# An antibody Fv meets tubulin-specific chaperone A

The target is tubulin-specific chaperone A from Trebouxiaceae: MADQEIRQVKIKTGSVRRLAKELALYEKEREAEQAKVDRLKADGAEIHDLKHAENVLAEASMMIPDTRQRLQAALGDLKYLVAEVEDNPDVIASEEFAAAKAIIAEMEPLFQ

The starting Fv, with its heavy chain (HC) and light chain (LC) each numbered sequentially: VH: QVQLKESGPGLVAPSQSLSITCTVSGFSLTSYRVNWVRQPPGKGLEWLGMIIRSGYAFYNSALKSRLSISKDNSKSQVFLKMNSLHTDDTARYYCARENIDSSMYWGQGTTLTVSS VL: DIQMTQSPASLSASVGETVTITCRASGNIVSELAWYQQKQGKSPQLLVYYASFLEDGVPSRFSGSGSGTQYSLKINSLQPEDFGSYYCQHELFPPYTFGGGTKLEIK

Every structure and every effect on binding described here comes from computation, and none has been measured.

## The light chain beside target R17

Our first candidate makes the edit LC Y50W, in CDR-L2, and is predicted to bind far more tightly. The tyrosine rests against target R17, while the tryptophan also reaches T13 and G14. Glycine leaves a helix surface exposed, and the broader ring probably helps by covering it. We carry this forward as the best design so far.

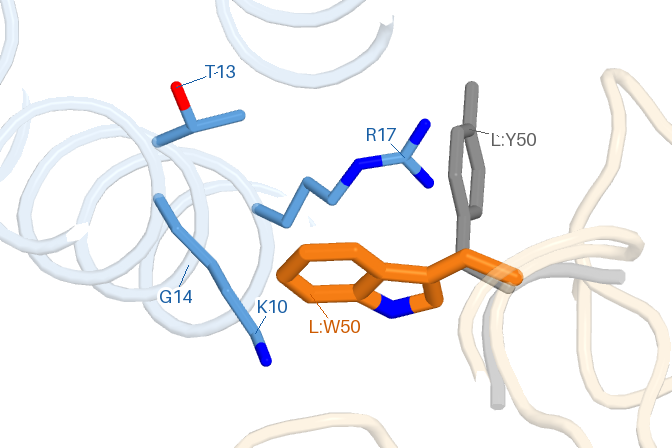
LC Y50W, with the old side chain in gray, the new one in orange, and target K10, T13, G14 and R17 in blue. These views use one predicted model apiece and draw its polar contacts as dashes; the discussion ignores those that don't recur across predictions.

## The heavy-chain loops and their neighbors

Next we combine HC Y56L in CDR-H2, HC I100N in CDR-H3 and LC F93T in CDR-L3. Computed binding goes down sharply. The leucine keeps target E29 but loses A32, the asparagine trades packing against R18 for a hydrogen bond, and the threonine gives up A24, L25 and K28. Lost nonpolar contact is a plausible cause, though we cannot single out one edit.

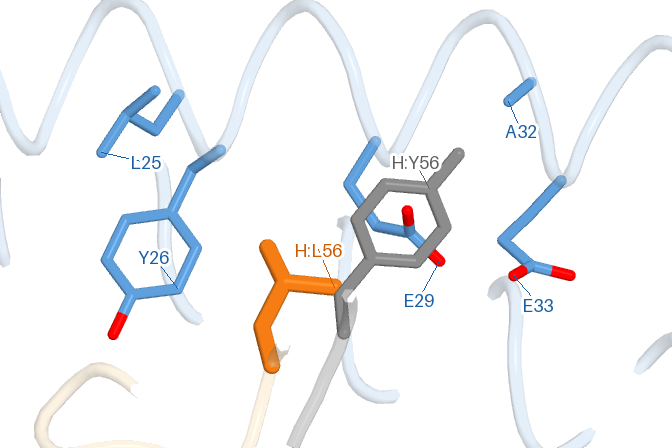
HC Y56L beside target L25, Y26, E29, A32 and E33.

What about HC Y56N alone? It is expected to reduce affinity greatly. The tyrosine lies across target E29 and A32, and with a small polar amide there, the complex has no reliably predicted arrangement. That suggests the ring matters.

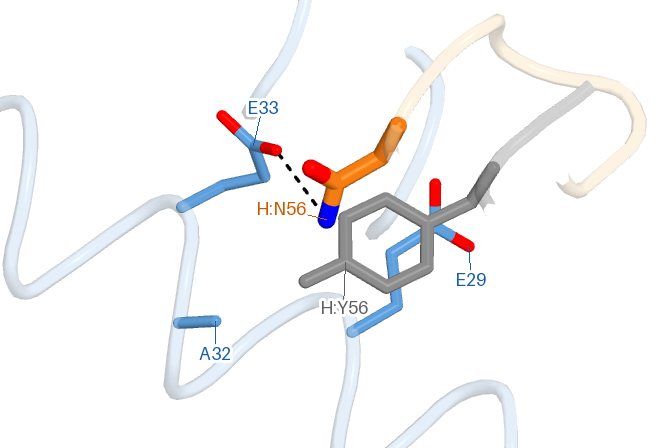
HC Y56N near target E29, A32 and E33.

In the same loop, HC S54K is predicted to bind much more weakly. The serine hydrogen-bonds to target E29. Lysine might seem a natural partner for that glutamate, but its placement is too uncertain for contacts to explain the result.

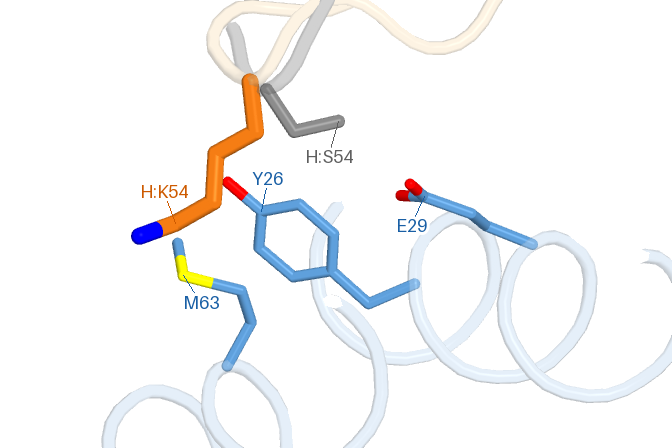
HC S54K, laid onto the earlier design's pose, with target Y26, E29 and M63.

Now take HC S54Y with LC E32T in CDR-L1 and LC Y49W in the framework. This candidate is predicted to bind far worse. The edits replace three polar partners: the serine bonded to target E29, the glutamate paired with R17, and the tyrosine bonded to K10. No dependable pose emerges, so their separate effects stay unknown.

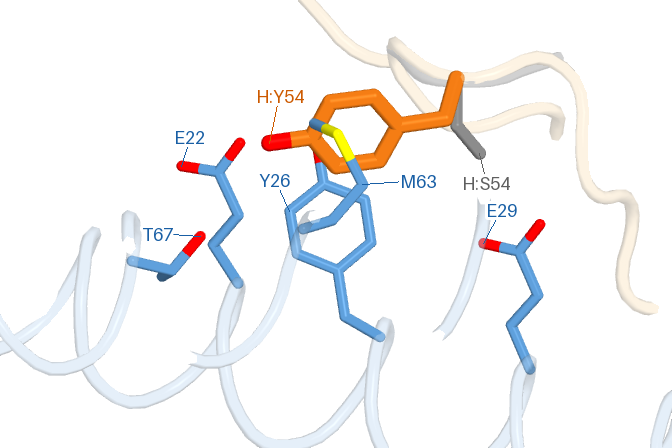
HC S54Y, overlaid on the earlier design's pose, among target E22, Y26, E29 and M63.

Another candidate joins HC F58M in CDR-H2 with HC N99A and HC I100W in CDR-H3, and computed binding falls steeply. Yet methionine still touches target L25 and K28, and tryptophan still meets R18. The alanine grazes R18, where the asparagine had no lasting partner. These contacts do not account for the loss.

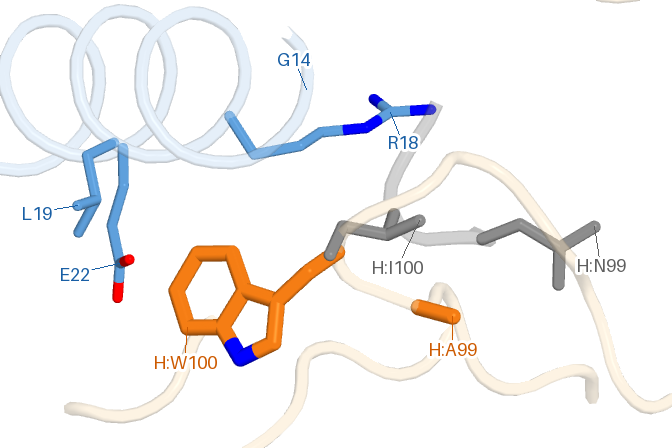
HC I100W and HC N99A with target G14, R18, L19 and E22.

## Polar contacts with target K10, E29 and K21

The framework edit LC Y49A is expected to reduce affinity. Alanine cannot make the tyrosine's hydrogen bond to target K10. Nearby, LC F53 picks up K10 while losing E95, and LC D56 gains a salt bridge to target R7, but this apparently does not compensate. Framework residues can be part of the binding surface too.

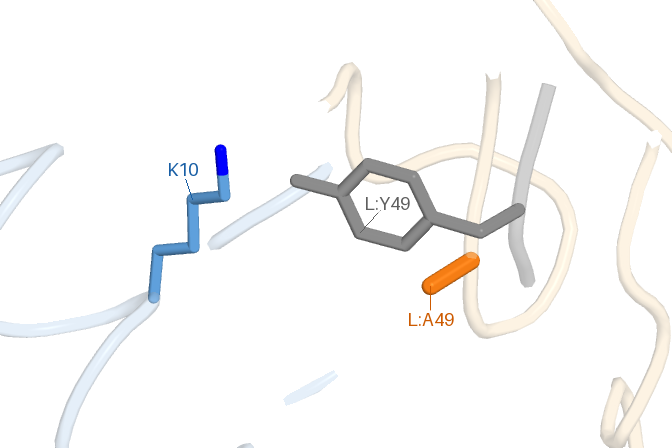
LC Y49A next to target K10.

With HC S54R, computed binding is essentially unchanged. Arginine replaces the hydrogen bond to target E29 with a salt bridge and lies against Y26, E29, A60 and M63. Meanwhile, HC I52 loses its packing against target L25, as does HC R53 against E22. The gains and losses may cancel, and we keep the serine.

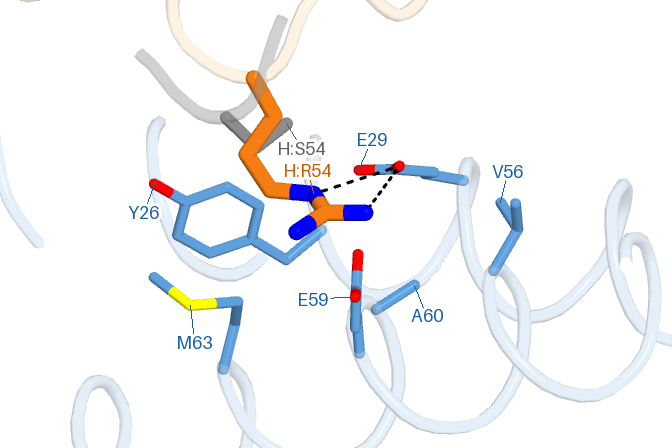
HC S54R among target Y26, E29, A60 and M63.

In CDR-L3 we try LC E91D, which is predicted to bind better. The charge stays, and so does the backbone hydrogen bond to target K21. What changes is the neighborhood: notably, LC Y96 now hydrogen-bonds to K21 and rests against it. Perhaps the shorter acid gives that tyrosine room. The edit joins LC W50 in the best design so far.

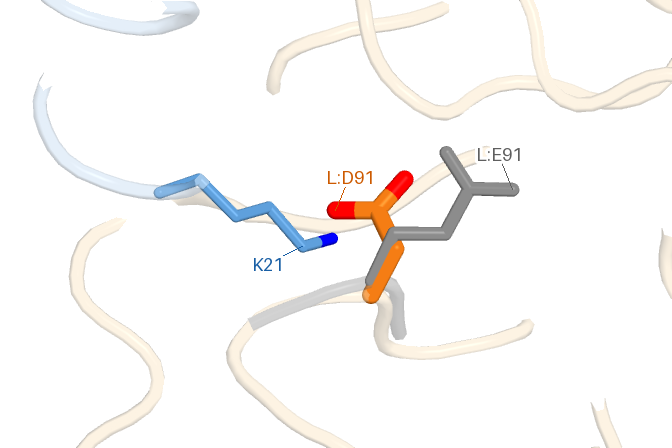
LC E91D beside target K21.

## Aromatic side chains across the interface

Back in CDR-H2, HC Y56D is predicted to bind far more weakly. The ring's contacts with target E29 and A32 vanish, aspartate finds no stable partner, and the Fv sits differently on the target. Repulsion from E29 may add to the cost of losing the ring.

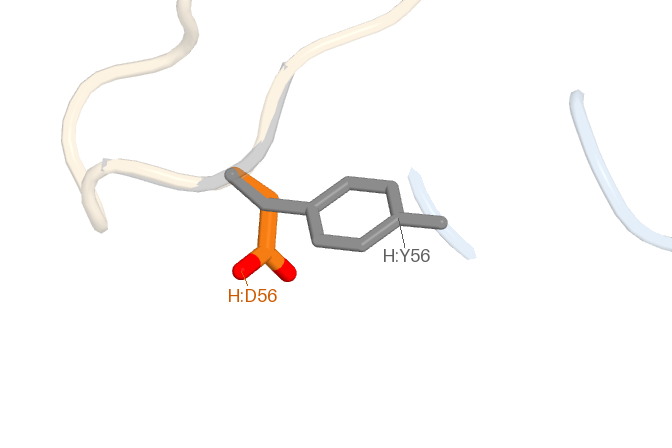
HC Y56D, with the old binder laid onto the new pose and no target residue near enough to draw.

The edit LC Y96V sends computed binding far down. Valine has neither the hydroxyl nor the reach of tyrosine, and both the hydrogen bond and the packing with target K21 disappear. HC R33 also loses its salt bridge to target E22. This supports the idea that the tyrosine's hold on K21 is valuable.

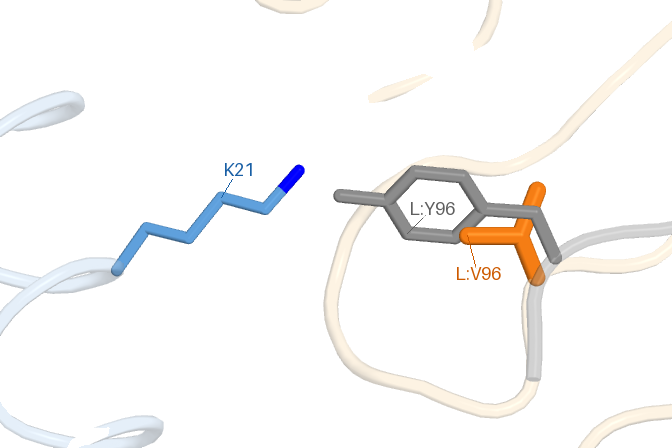
LC Y96V with target K21.

Now we test HC Y56L by itself, and it is expected to reduce affinity severely. With leucine in place of the ring that covers target E29 and A32, the model gives no trustworthy complex. Being hydrophobic does not seem to be enough here.

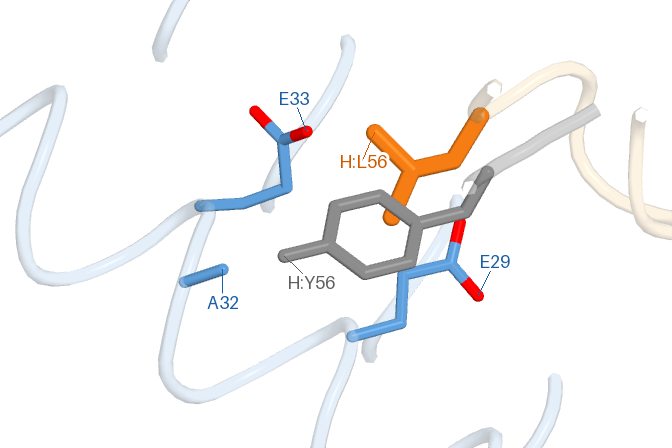
HC Y56L near target E29, A32 and E33.

How about LC F53K, in CDR-L2? It is predicted to bind much worse. The phenylalanine lies against target K10 and E96. A lysine could pair with E96, but it would also face the like charge of K10 and give up a flat packing surface. That remains a guess, because the new pose is uncertain.

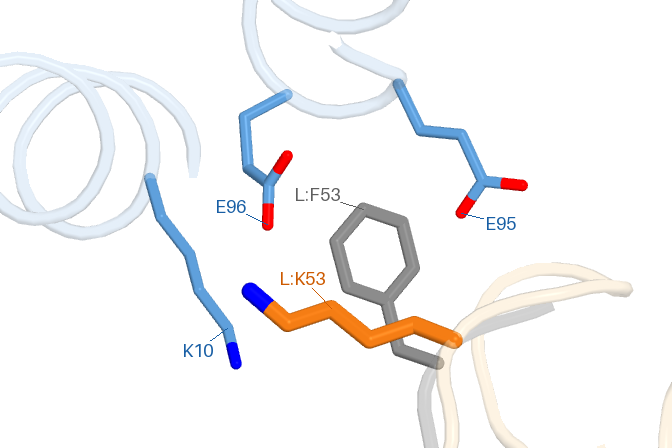
LC F53K, placed on the earlier design's pose, with target K10, E95 and E96.

We then combine HC R33Y, in CDR-H1, with HC S54Y and HC Y56I. Computed binding drops a long way. HC Y33 hydrogen-bonds to target E22, where arginine made a salt bridge and also touched L25. HC Y54 meets target Y26 and M63, and HC I56 shifts to Y26, so neither holds E29. Any of these changes could contribute.

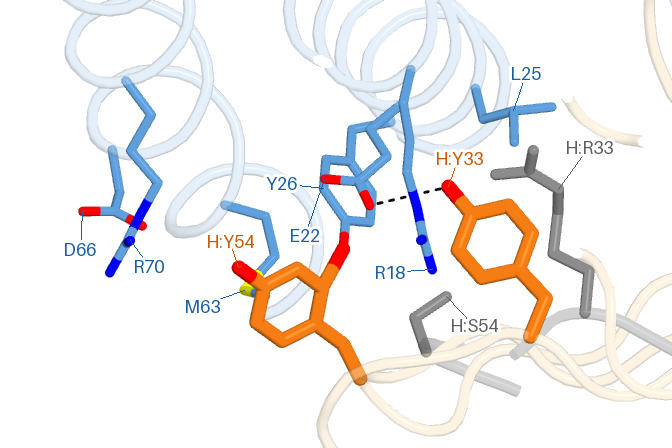
HC R33Y and HC S54Y among target E22, L25, Y26 and M63.

The next candidate brings together HC Y56F, HC D101F in CDR-H3, and the reversion LC W50Y. It is expected to enhance affinity. HC F56 keeps target E29 and A32, suggesting that the hydroxyl is dispensable. HC D101 had no regular partner, whereas HC F101 covers target T13, G14 and R17, the patch LC W50 reached in our first candidate. The restored LC Y50 leaves target G14, hydrogen-bonds to R17, and touches both R17 and A99.

The heavy chain may thus have taken over the tryptophan's job, although no edit is tested alone. All three go into the best design so far.

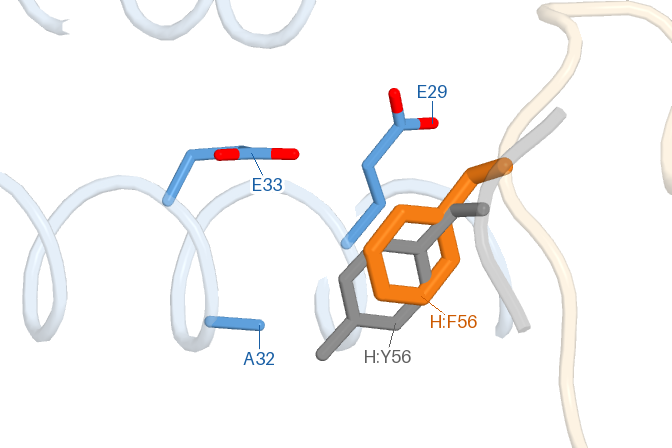
HC Y56F alongside target E29, A32 and E33.

On that background, LC F53L is predicted to bind more weakly. Leucine keeps target K10 but loses E95 and E96. The ring probably spans these two stretches of helix in a way the smaller side chain cannot, so we keep phenylalanine.

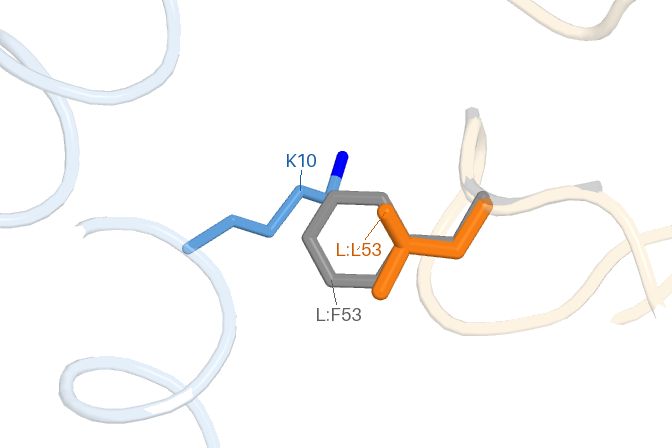
LC F53L near target K10, with the old binder laid onto the new pose.

## What this surface asks of a binder

The best design overall carries HC Y56F, HC D101F and LC E91D, with LC Y50 back as it began. It is predicted to bind far more tightly than the starting Fv.

Its sequences are: VH: QVQLKESGPGLVAPSQSLSITCTVSGFSLTSYRVNWVRQPPGKGLEWLGMIIRSGFAFYNSALKSRLSISKDNSKSQVFLKMNSLHTDDTARYYCARENIFSSMYWGQGTTLTVSS VL: DIQMTQSPASLSASVGETVTITCRASGNIVSELAWYQQKQGKSPQLLVYYASFLEDGVPSRFSGSGSGTQYSLKINSLQPEDFGSYYCQHDLFPPYTFGGGTKLEIK

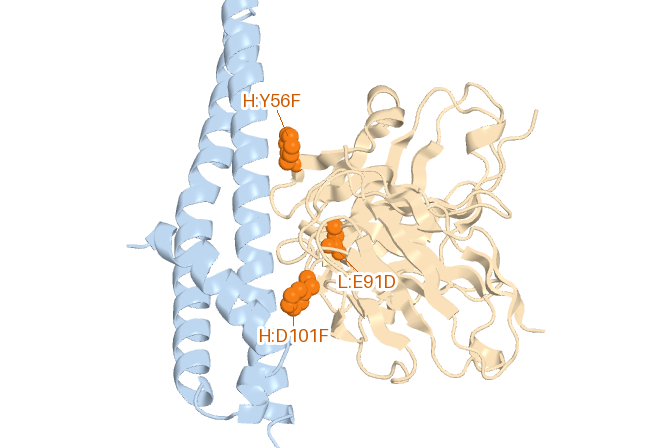
The whole final complex, with the target in pale blue, the binder in pale orange, and side chains that differ from the start as orange spheres.

The predictions favor aromatic rings laid against the target's helices. They prefer tyrosine or phenylalanine at HC 56, over target E29 and A32, and phenylalanine at LC 53, across target K10, E95 and E96. They also favor a ring over target T13, G14 and R17, supplied by LC W50 or, in the final combination, HC F101.

Around these rings, the favored polar partners are LC Y49 for target K10, and LC D91 with LC Y96 for target K21. The best design also retains salt bridges from LC E32 to target R17 and from HC R33 and HC R53 to target E22, plus a nonpolar cluster around target L25 that includes HC F58 and LC F93. Their individual worth is untested.

The predictions argue against trading the rings at HC 56, LC 49, LC 53 or LC 96 for the nonaromatic side chains tried. At HC 54, they accept serine or arginine but not lysine. An opposite charge or an added contact does not by itself raise predicted affinity, so check what an edit costs its neighbors.